# Editing a nanobody against a DUF4262 protein

The target was a DUF4262 domain-containing protein from Gammaproteobacteria.

Target sequence: MSDVMGKVEDDIKKHGWHVLSVFSKDAPSFSYSIGFTETLDHPEIIMSGLDTSLMHSLINDIGQLIRNGQRFTNNQLSEEVIKGYPVKFSKISELNKEEYLRAAVSIYSIEKFDALQCIWPDKEGKFQEESNTAQEVLS

Starting nanobody, numbered sequentially along the chain: EVQLVESGGGLVQPGGSLTLSCAASGFTFSDYNMAWYRQAPGKKRELVAFIFPNGYIRYMDSVKGRFTISRDNAKNSVYLQMNSLRAEDTAVYYCAASGYGSLDFSWGQGTLVTVSS

In silico complex, binder last:
């Protein structure tokens, strides 16, 4: 029982979801939503490799798109998250949900939600799906 | 080598305005993300505003509506217009640059903004 979990629950109640950021020394930082499952009936979203404040802002934008009727699914491309800049959504395995979305697993249990990674492209427009030191693409 | 040189910092009264500038060299400016960060005494460096190569912009919530980031690819420059300044905006402001998809920002030396009556 931590102050983090209390803040998560308060944010879900007040705003519909919380965005949690995880900093790492040895791997890219990541951020993910907690509450899309509960309030929007939508998979949670994780992003990796950008500044955490930027990822927080982008995940909030995704939440607003979903609230306004948008749905995102596995392998879907979208230019609505970053206007004119495609992102790709990719389903997260059960193992990676447990390893990365730990607070969401604690609140909802692993079987009660799905998760998608929002993957941003490199400057050549490609979505790196293997070792990418800037963005960790999950399977 | 990436070089970023900030200018425009200074002392300003609450409610005042400042424009920060950052001159960039050593990379293909139009391919890079540009950002302003700030660090107040005793606090972590935090994002203020981020601008993608295509001009898409993100702001931290506390500066929305007061600050404007812009870039001029022809002049290899990024700017921060700061309006309605508050005491809590006092910080060293850093220009930052990263290649798309990179966490390794290159940083300027910073320019001090002091908001005080």
């Amino acid at each position: 029982m931590s102050d983090v979990m209390g803040k998560v629950e308060d944010d879900i109640k007040k705003h519909g979801w919380h965005v949690l950021s995880v900093f790492s020394k040895d791997a890219p930082s990541f951020s993910y939503s907690i509450g899309f499952t509960e309030t929007l009936d939508h998979p949670e979203i994780i992003m990796s490799g950008l500044d955490t404040s930027l990822m927080h802002s982008l995940i909030n934008d995704i939440g607003q798109l979903i609230r306004n009727g948008q749905r995102f699914t596995n392998n879907q491309l979208s230019e609505e998250v970053i206007k004119g800049y495609p992102v790709k959504f990719s389903k997260i395995s059960e193992l990676n949900k447990e390893e990365y979305l730990r607070a969401a697993v604690s609140i909802y249990s692993i079987e009660k939600f799905d998760a998608l990674q929002c993957i941003w492209p490199d400057k050549e427009g490609k979505f790196q799906e293997e070792s990418n030191t800037a963005q960790e693409v999950l399977s | 080598e990436v070089q970023l040189v900030e200018s425009g910092g200074g002392l300003v009264q609450p409610g005042g305005s400042l424009t920060l500038s950052c001159a960039a060299s050593g990379f293909t400016f139009s391919d890079y993300n540009m950002a302003w960060y700030r660090q107040a005494p005793g606090k972590k460096r935090e994002l203020v505003a981020f601008i993608f190569p295509n001009g898409y912009i993100r702001y931290m919530d506390s500066v929305k509506g007061r600050f404007t980031i812009s870039r001029d690819n022809a002049k290899n420059s990024v700017y921060l217009q700061m309006n309605s300044l508050r005491a809590e905006d006092t910080a060293v402001y850093y220009c930052a640059a990263s290649g798309y998809g990179s966490l390794d920002f290159s940083w300027g030396q910073g320019t001090l903004v002091t908001v005080s009556s």

However plausible, the structures and binding effects described here were computed, not measured.

Round 1. Phe50Met replaced a ring in the binder's CDR2 that rested against target Leu54. The resulting complex was predicted to be looser than that of the starting template. The variant could not be placed reliably on the target, so its contacts were unknown, but a flexible methionine may cover the leucine less well than a flat ring.

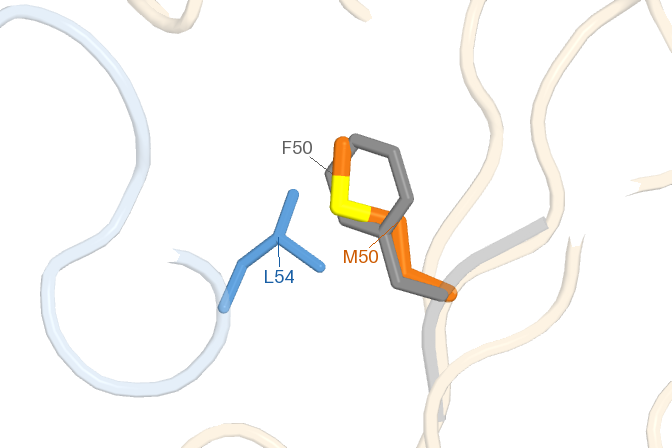
Phe50Met laid onto the template's pose, with the old side chain gray, the new one orange and target Leu54 blue. Throughout, dashed lines are the polar contacts of just the one model drawn; some don't hold up in repeat predictions, and the text doesn't count them.

Round 2. Phe52Val shrank another CDR2 residue, which touched target Leu54 and Ile82. For this binder, the edit was expected to hinder binding. Again no trustworthy pose emerged, though valine was perhaps too short to reach across this hydrophobic patch.

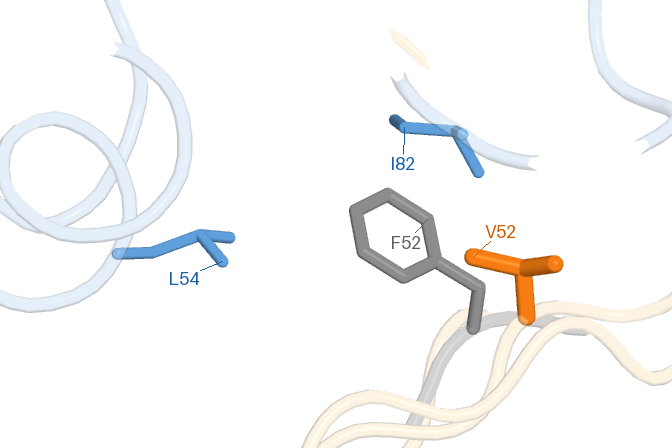
Phe52Val beside target Leu54 and Ile82.

Round 3. Gly101Arg put a long, charged side chain into CDR3, where glycine grazed target Trp120, Ala134 and Gln135. Predicted binding after the edit was weaker. The variant's position was uncertain, so lack of room for arginine was only a possible explanation.

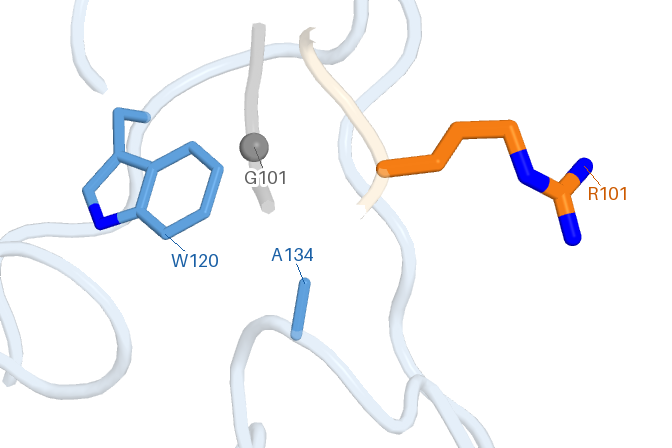
Gly101Arg laid onto the template's pose, near target Trp120 and Ala134.

Round 4. Arg58Lys exchanged one positive residue for another in CDR2. The arginine lay against target Leu54 and Leu58, hydrogen-bonded to the side chain and backbone of Ser57, and formed a salt bridge with Asp61. The modelled complex was far tighter, and this variant became the template. Lysine kept the Leu54 contact, the bond to the Ser57 side chain and the salt bridge. Elsewhere, binder Tyr56 lost a hydrogen bond to the backbone of target Val81, and binder Tyr37 and Tyr100 lost some packing. The contacts did not explain the gain, although the smaller charged group may have fitted more easily.

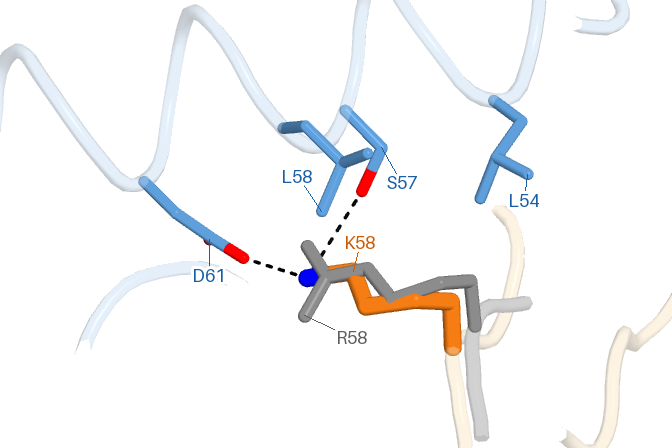
Arg58Lys among target Leu54, Ser57, Leu58 and Asp61.

Round 5. Tyr100Val removed a CDR3 tyrosine that touched target Tyr85, Pro121, Asp122 and Lys123 and hydrogen-bonded to the Pro121 backbone. The edit was predicted to be roughly neutral for binding, and the template kept tyrosine. Valine reached only target Asp122, while binder Tyr37 settled back against target Asp51. The ring's broad contacts were apparently dispensable in this template.

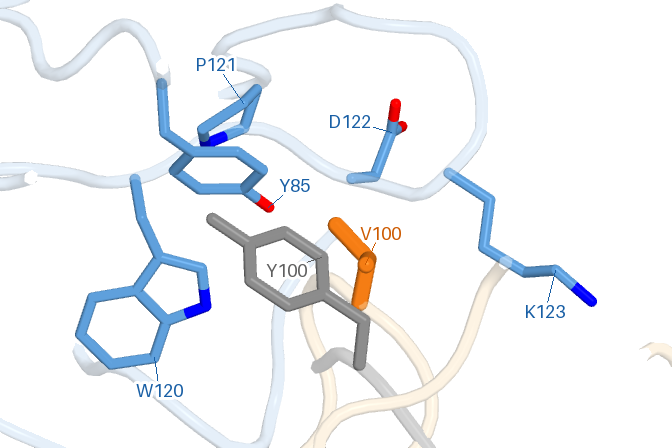
Tyr100Val with target Tyr85 and the stretch from Trp120 to Lys123.

Round 6. Leu103Asn placed a polar amide in CDR3, where leucine leaned on target Gly49 and Ala134. Computed binding was stronger, and the edit joined the template. Asparagine hydrogen-bonded to the backbone of target Gly49 and touched Leu50, while binder Met60 gained contact with target Ser53. The backbone of this target loop probably suited a polar partner better than a greasy one.

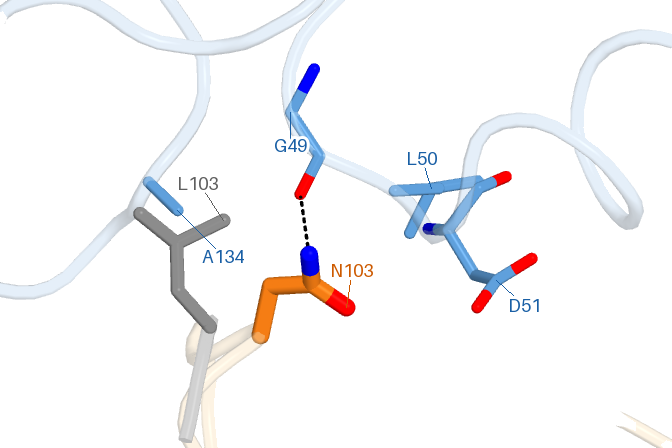
Leu103Asn near target Gly49, Leu50, Asp51 and Ala134.

Round 7. Gly99Glu added a negative charge at a CDR3 position with no lasting target contact. The complex was predicted to be much tighter, and the edit was carried forward. Glutamate only brushed target Lys123, while binder Tyr100 regained contact with target Trp120. Attraction to the lysine or a less floppy loop might have contributed, but such modest contact changes did not fully account for the effect.

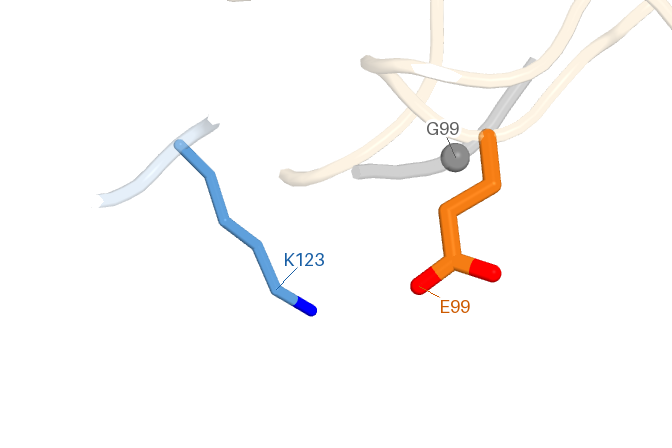
Gly99Glu beside target Lys123.

Round 8. Gly101Ala added a methyl group to a binder residue whose backbone now hydrogen-bonded to that of target Ala134. In the prediction, this hindered binding severely. The bond disappeared, and alanine merely skimmed target Trp120, Thr133 and Ala134. The close backbone approach probably depended on glycine's small size or unusual flexibility.

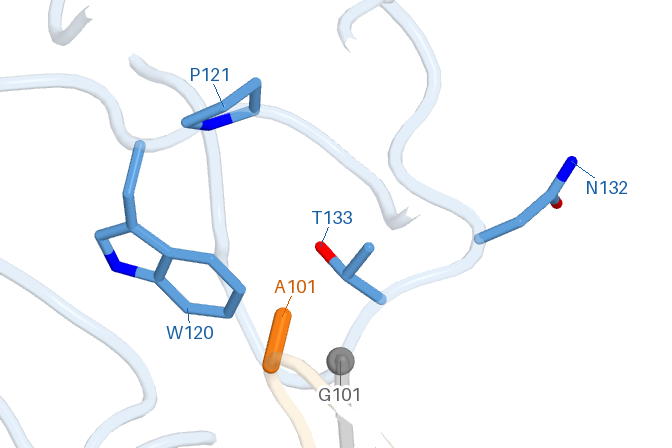
Gly101Ala with target Trp120, Pro121, Asn132 and Thr133.

Round 9. Lys58Tyr replaced the binder lysine that touched target Leu54 and Leu58, hydrogen-bonded to Ser57 and paired with Asp61. Binding afterward was expected to be far weaker. Tyrosine lay against the same residues and hydrogen-bonded to target Asp61 and the Val81 backbone, but the salt bridge was gone. Neutral contacts seemed a poor substitute for a positive charge facing the aspartate.

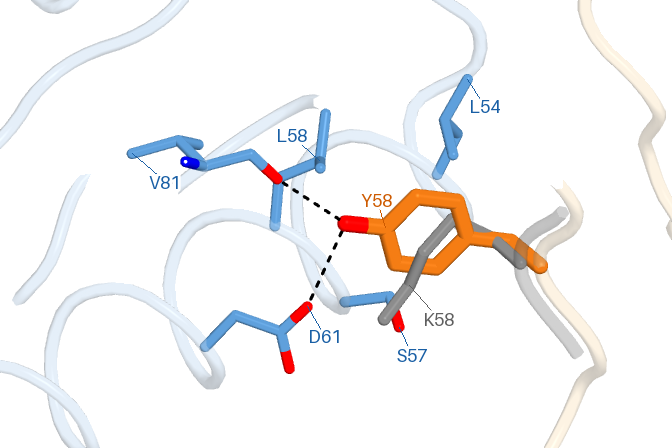
Lys58Tyr among target Leu54, Ser57, Leu58, Asp61 and Val81.

Round 10. Phe52Leu swapped a binder ring, by now resting on target Ile82 and Tyr85, for a branched side chain. The modelled complex was looser than the template's. Leucine kept Tyr85 but lost Ile82. Binder Tyr56 recovered its bond to target Val81, while binder Tyr100 slipped off target Trp120. As with valine, a smaller, nonaromatic side chain probably left the patch underfilled.

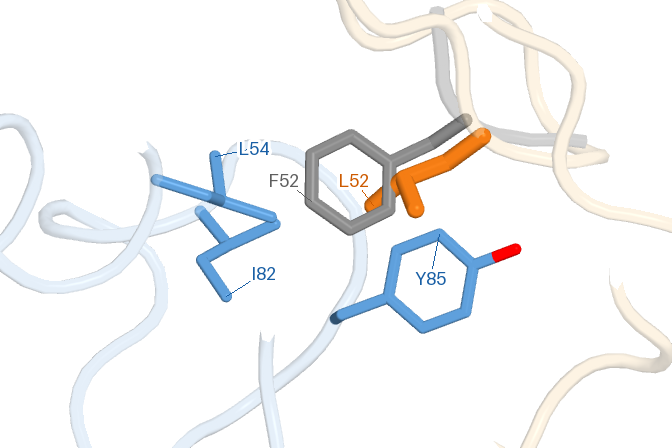
Phe52Leu beside target Leu54, Ile82 and Tyr85.

Round 11. Phe50Tyr added a hydroxyl to the binder ring covering target Leu54. The edit made little difference to predicted binding and was not kept. Tyrosine held the same contact, and binder Leu47 gained one with target Asp51. Together with the methionine result, this suggested that the ring was what mattered.

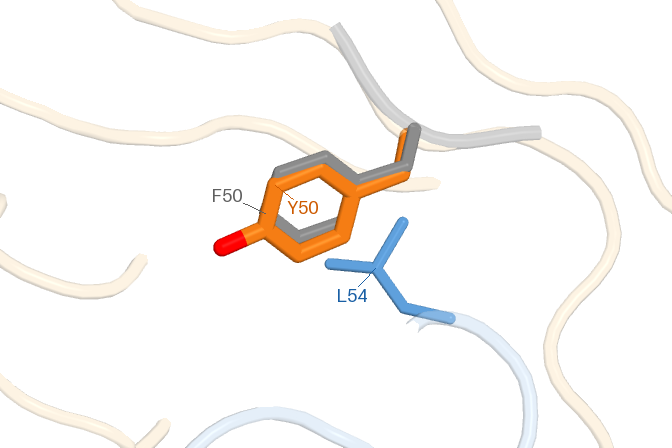
Phe50Tyr next to target Leu54.

Round 12. Phe52Trp enlarged the binder ring that met target Ile82 and Tyr85. Computed binding was about the same, so phenylalanine stayed. Tryptophan preserved both contacts and also reached target Leu54 and Leu58. The site apparently had room for a larger ring, but phenylalanine may already have supplied the useful coverage.

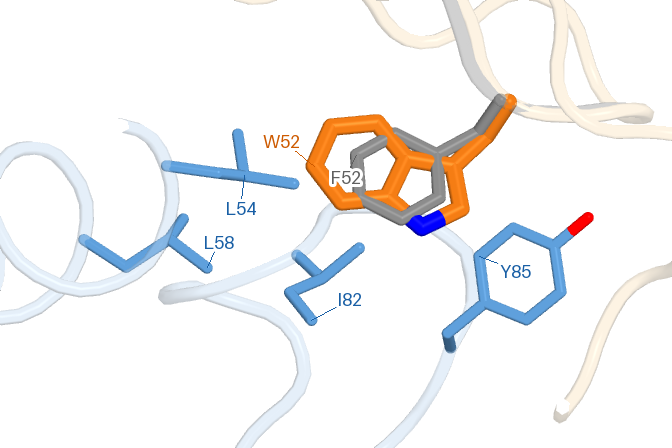
Phe52Trp among target Leu54, Leu58, Ile82 and Tyr85.

Round 13. Tyr100Arg put a positive charge where the binder's tyrosine touched target Tyr85, Trp120, Asp122 and Lys123 and bonded to the Pro121 backbone. The complex was expected to be far looser. Arginine made only glancing contact with target Tyr85 and Lys123. Binder Phe52 and Asn54 also lost their hold on Tyr85, although binder Asn103 regained a bond to target Gly49. Since valine had been tolerated in an earlier template, arginine's length or its charge near Lys123 was a likelier cause than loss of the ring alone.

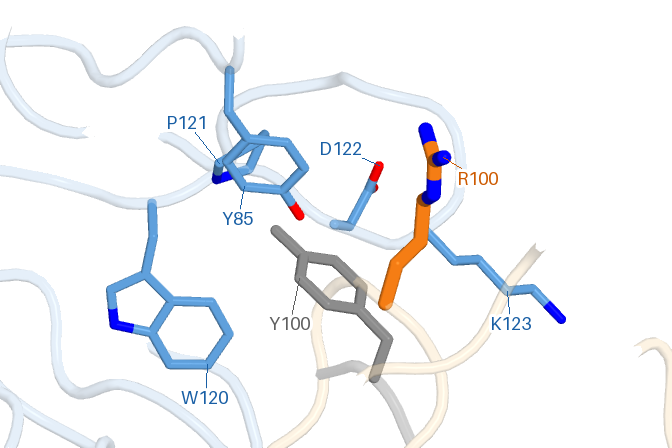
Tyr100Arg with target Tyr85 and the stretch from Trp120 to Lys123.

Round 14. Asn54Ser shortened a CDR2 residue that hydrogen-bonded to the backbone of target Lys83, touched target Tyr85 and bonded to that tyrosine through its own backbone. The edit was modelled as about neutral for binding, and the template stood. Serine lost the bond to Tyr85 but kept the other interactions, and binder Pro53 came against Tyr85, perhaps compensating.

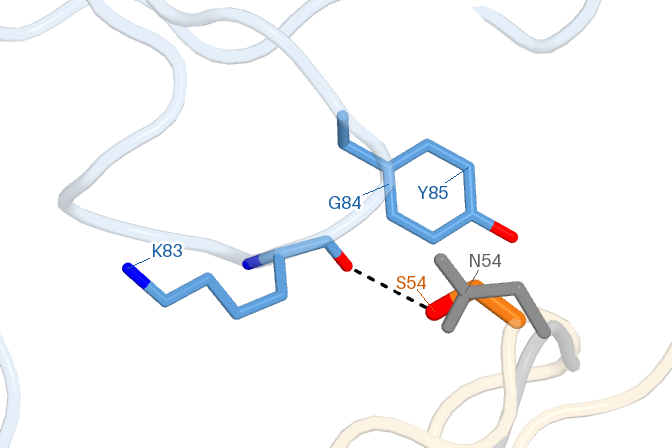
Asn54Ser beside target Lys83, Gly84 and Tyr85.

Round 15. Gly101Ile introduced a branched hydrophobic side chain where the binder's backbone bonded to target Ala134. Predicted binding after this edit was much weaker. Isoleucine met target Leu50 and Trp120, and binder Tyr37 and Leu47 gained packing against target Asp51, but the Ala134 bond vanished. Binder Tyr100 also lost its links to target Trp120 and Pro121, as did binder Lys58 to target Leu58. The added bulk probably displaced the loop.

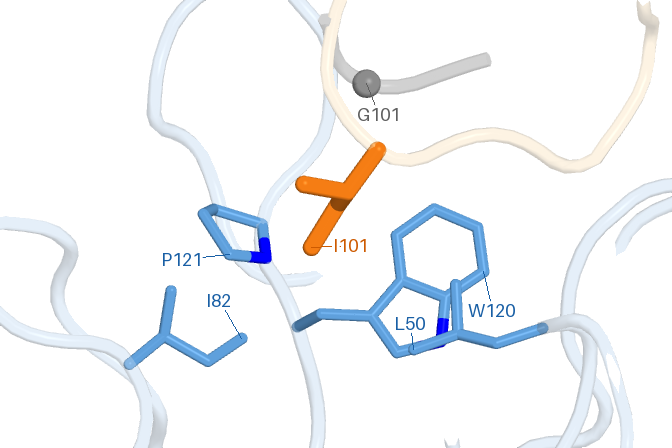
Gly101Ile with the template laid onto the new pose, near target Leu50, Ile82, Trp120 and Pro121.

The best design was the template from round 7, carrying Arg58Lys, Gly99Glu and Leu103Asn. It was predicted to bind far better than the start, and its interface was modelled with confidence.

Final sequence: EVQLVESGGGLVQPGGSLTLSCAASGFTFSDYNMAWYRQAPGKKRELVAFIFPNGYIKYMDSVKGRFTISRDNAKNSVYLQMNSLRAEDTAVYYCAASEYGSNDFSWGQGTLVTVSS

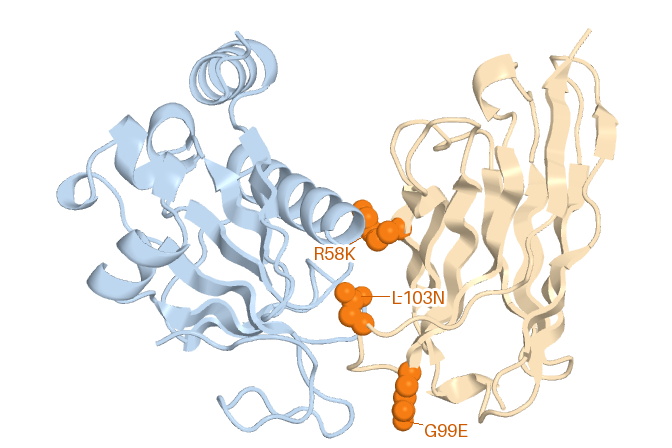
The final complex, with the target pale blue, the binder pale orange and the side chains that differ from the start as orange spheres.

In the binder's CDR2, the predictions favored aromatic rings at positions 50 and 52, covering target Leu54, Ile82 and Tyr85, and lysine at 58, facing target Asp61. Either asparagine or serine served at binder position 54. In CDR3, they favored glutamate at 99, glycine at 101 for the backbone bond to target Ala134, and asparagine at 103 beside the target loop from Gly49 to Asp51. Binder position 100 accepted tyrosine or, in an earlier template, valine. The binder edits to avoid were trading the rings at 50 or 52 for smaller nonaromatic side chains, losing the charge at 58, placing arginine at 100 and adding even a small side chain at 101.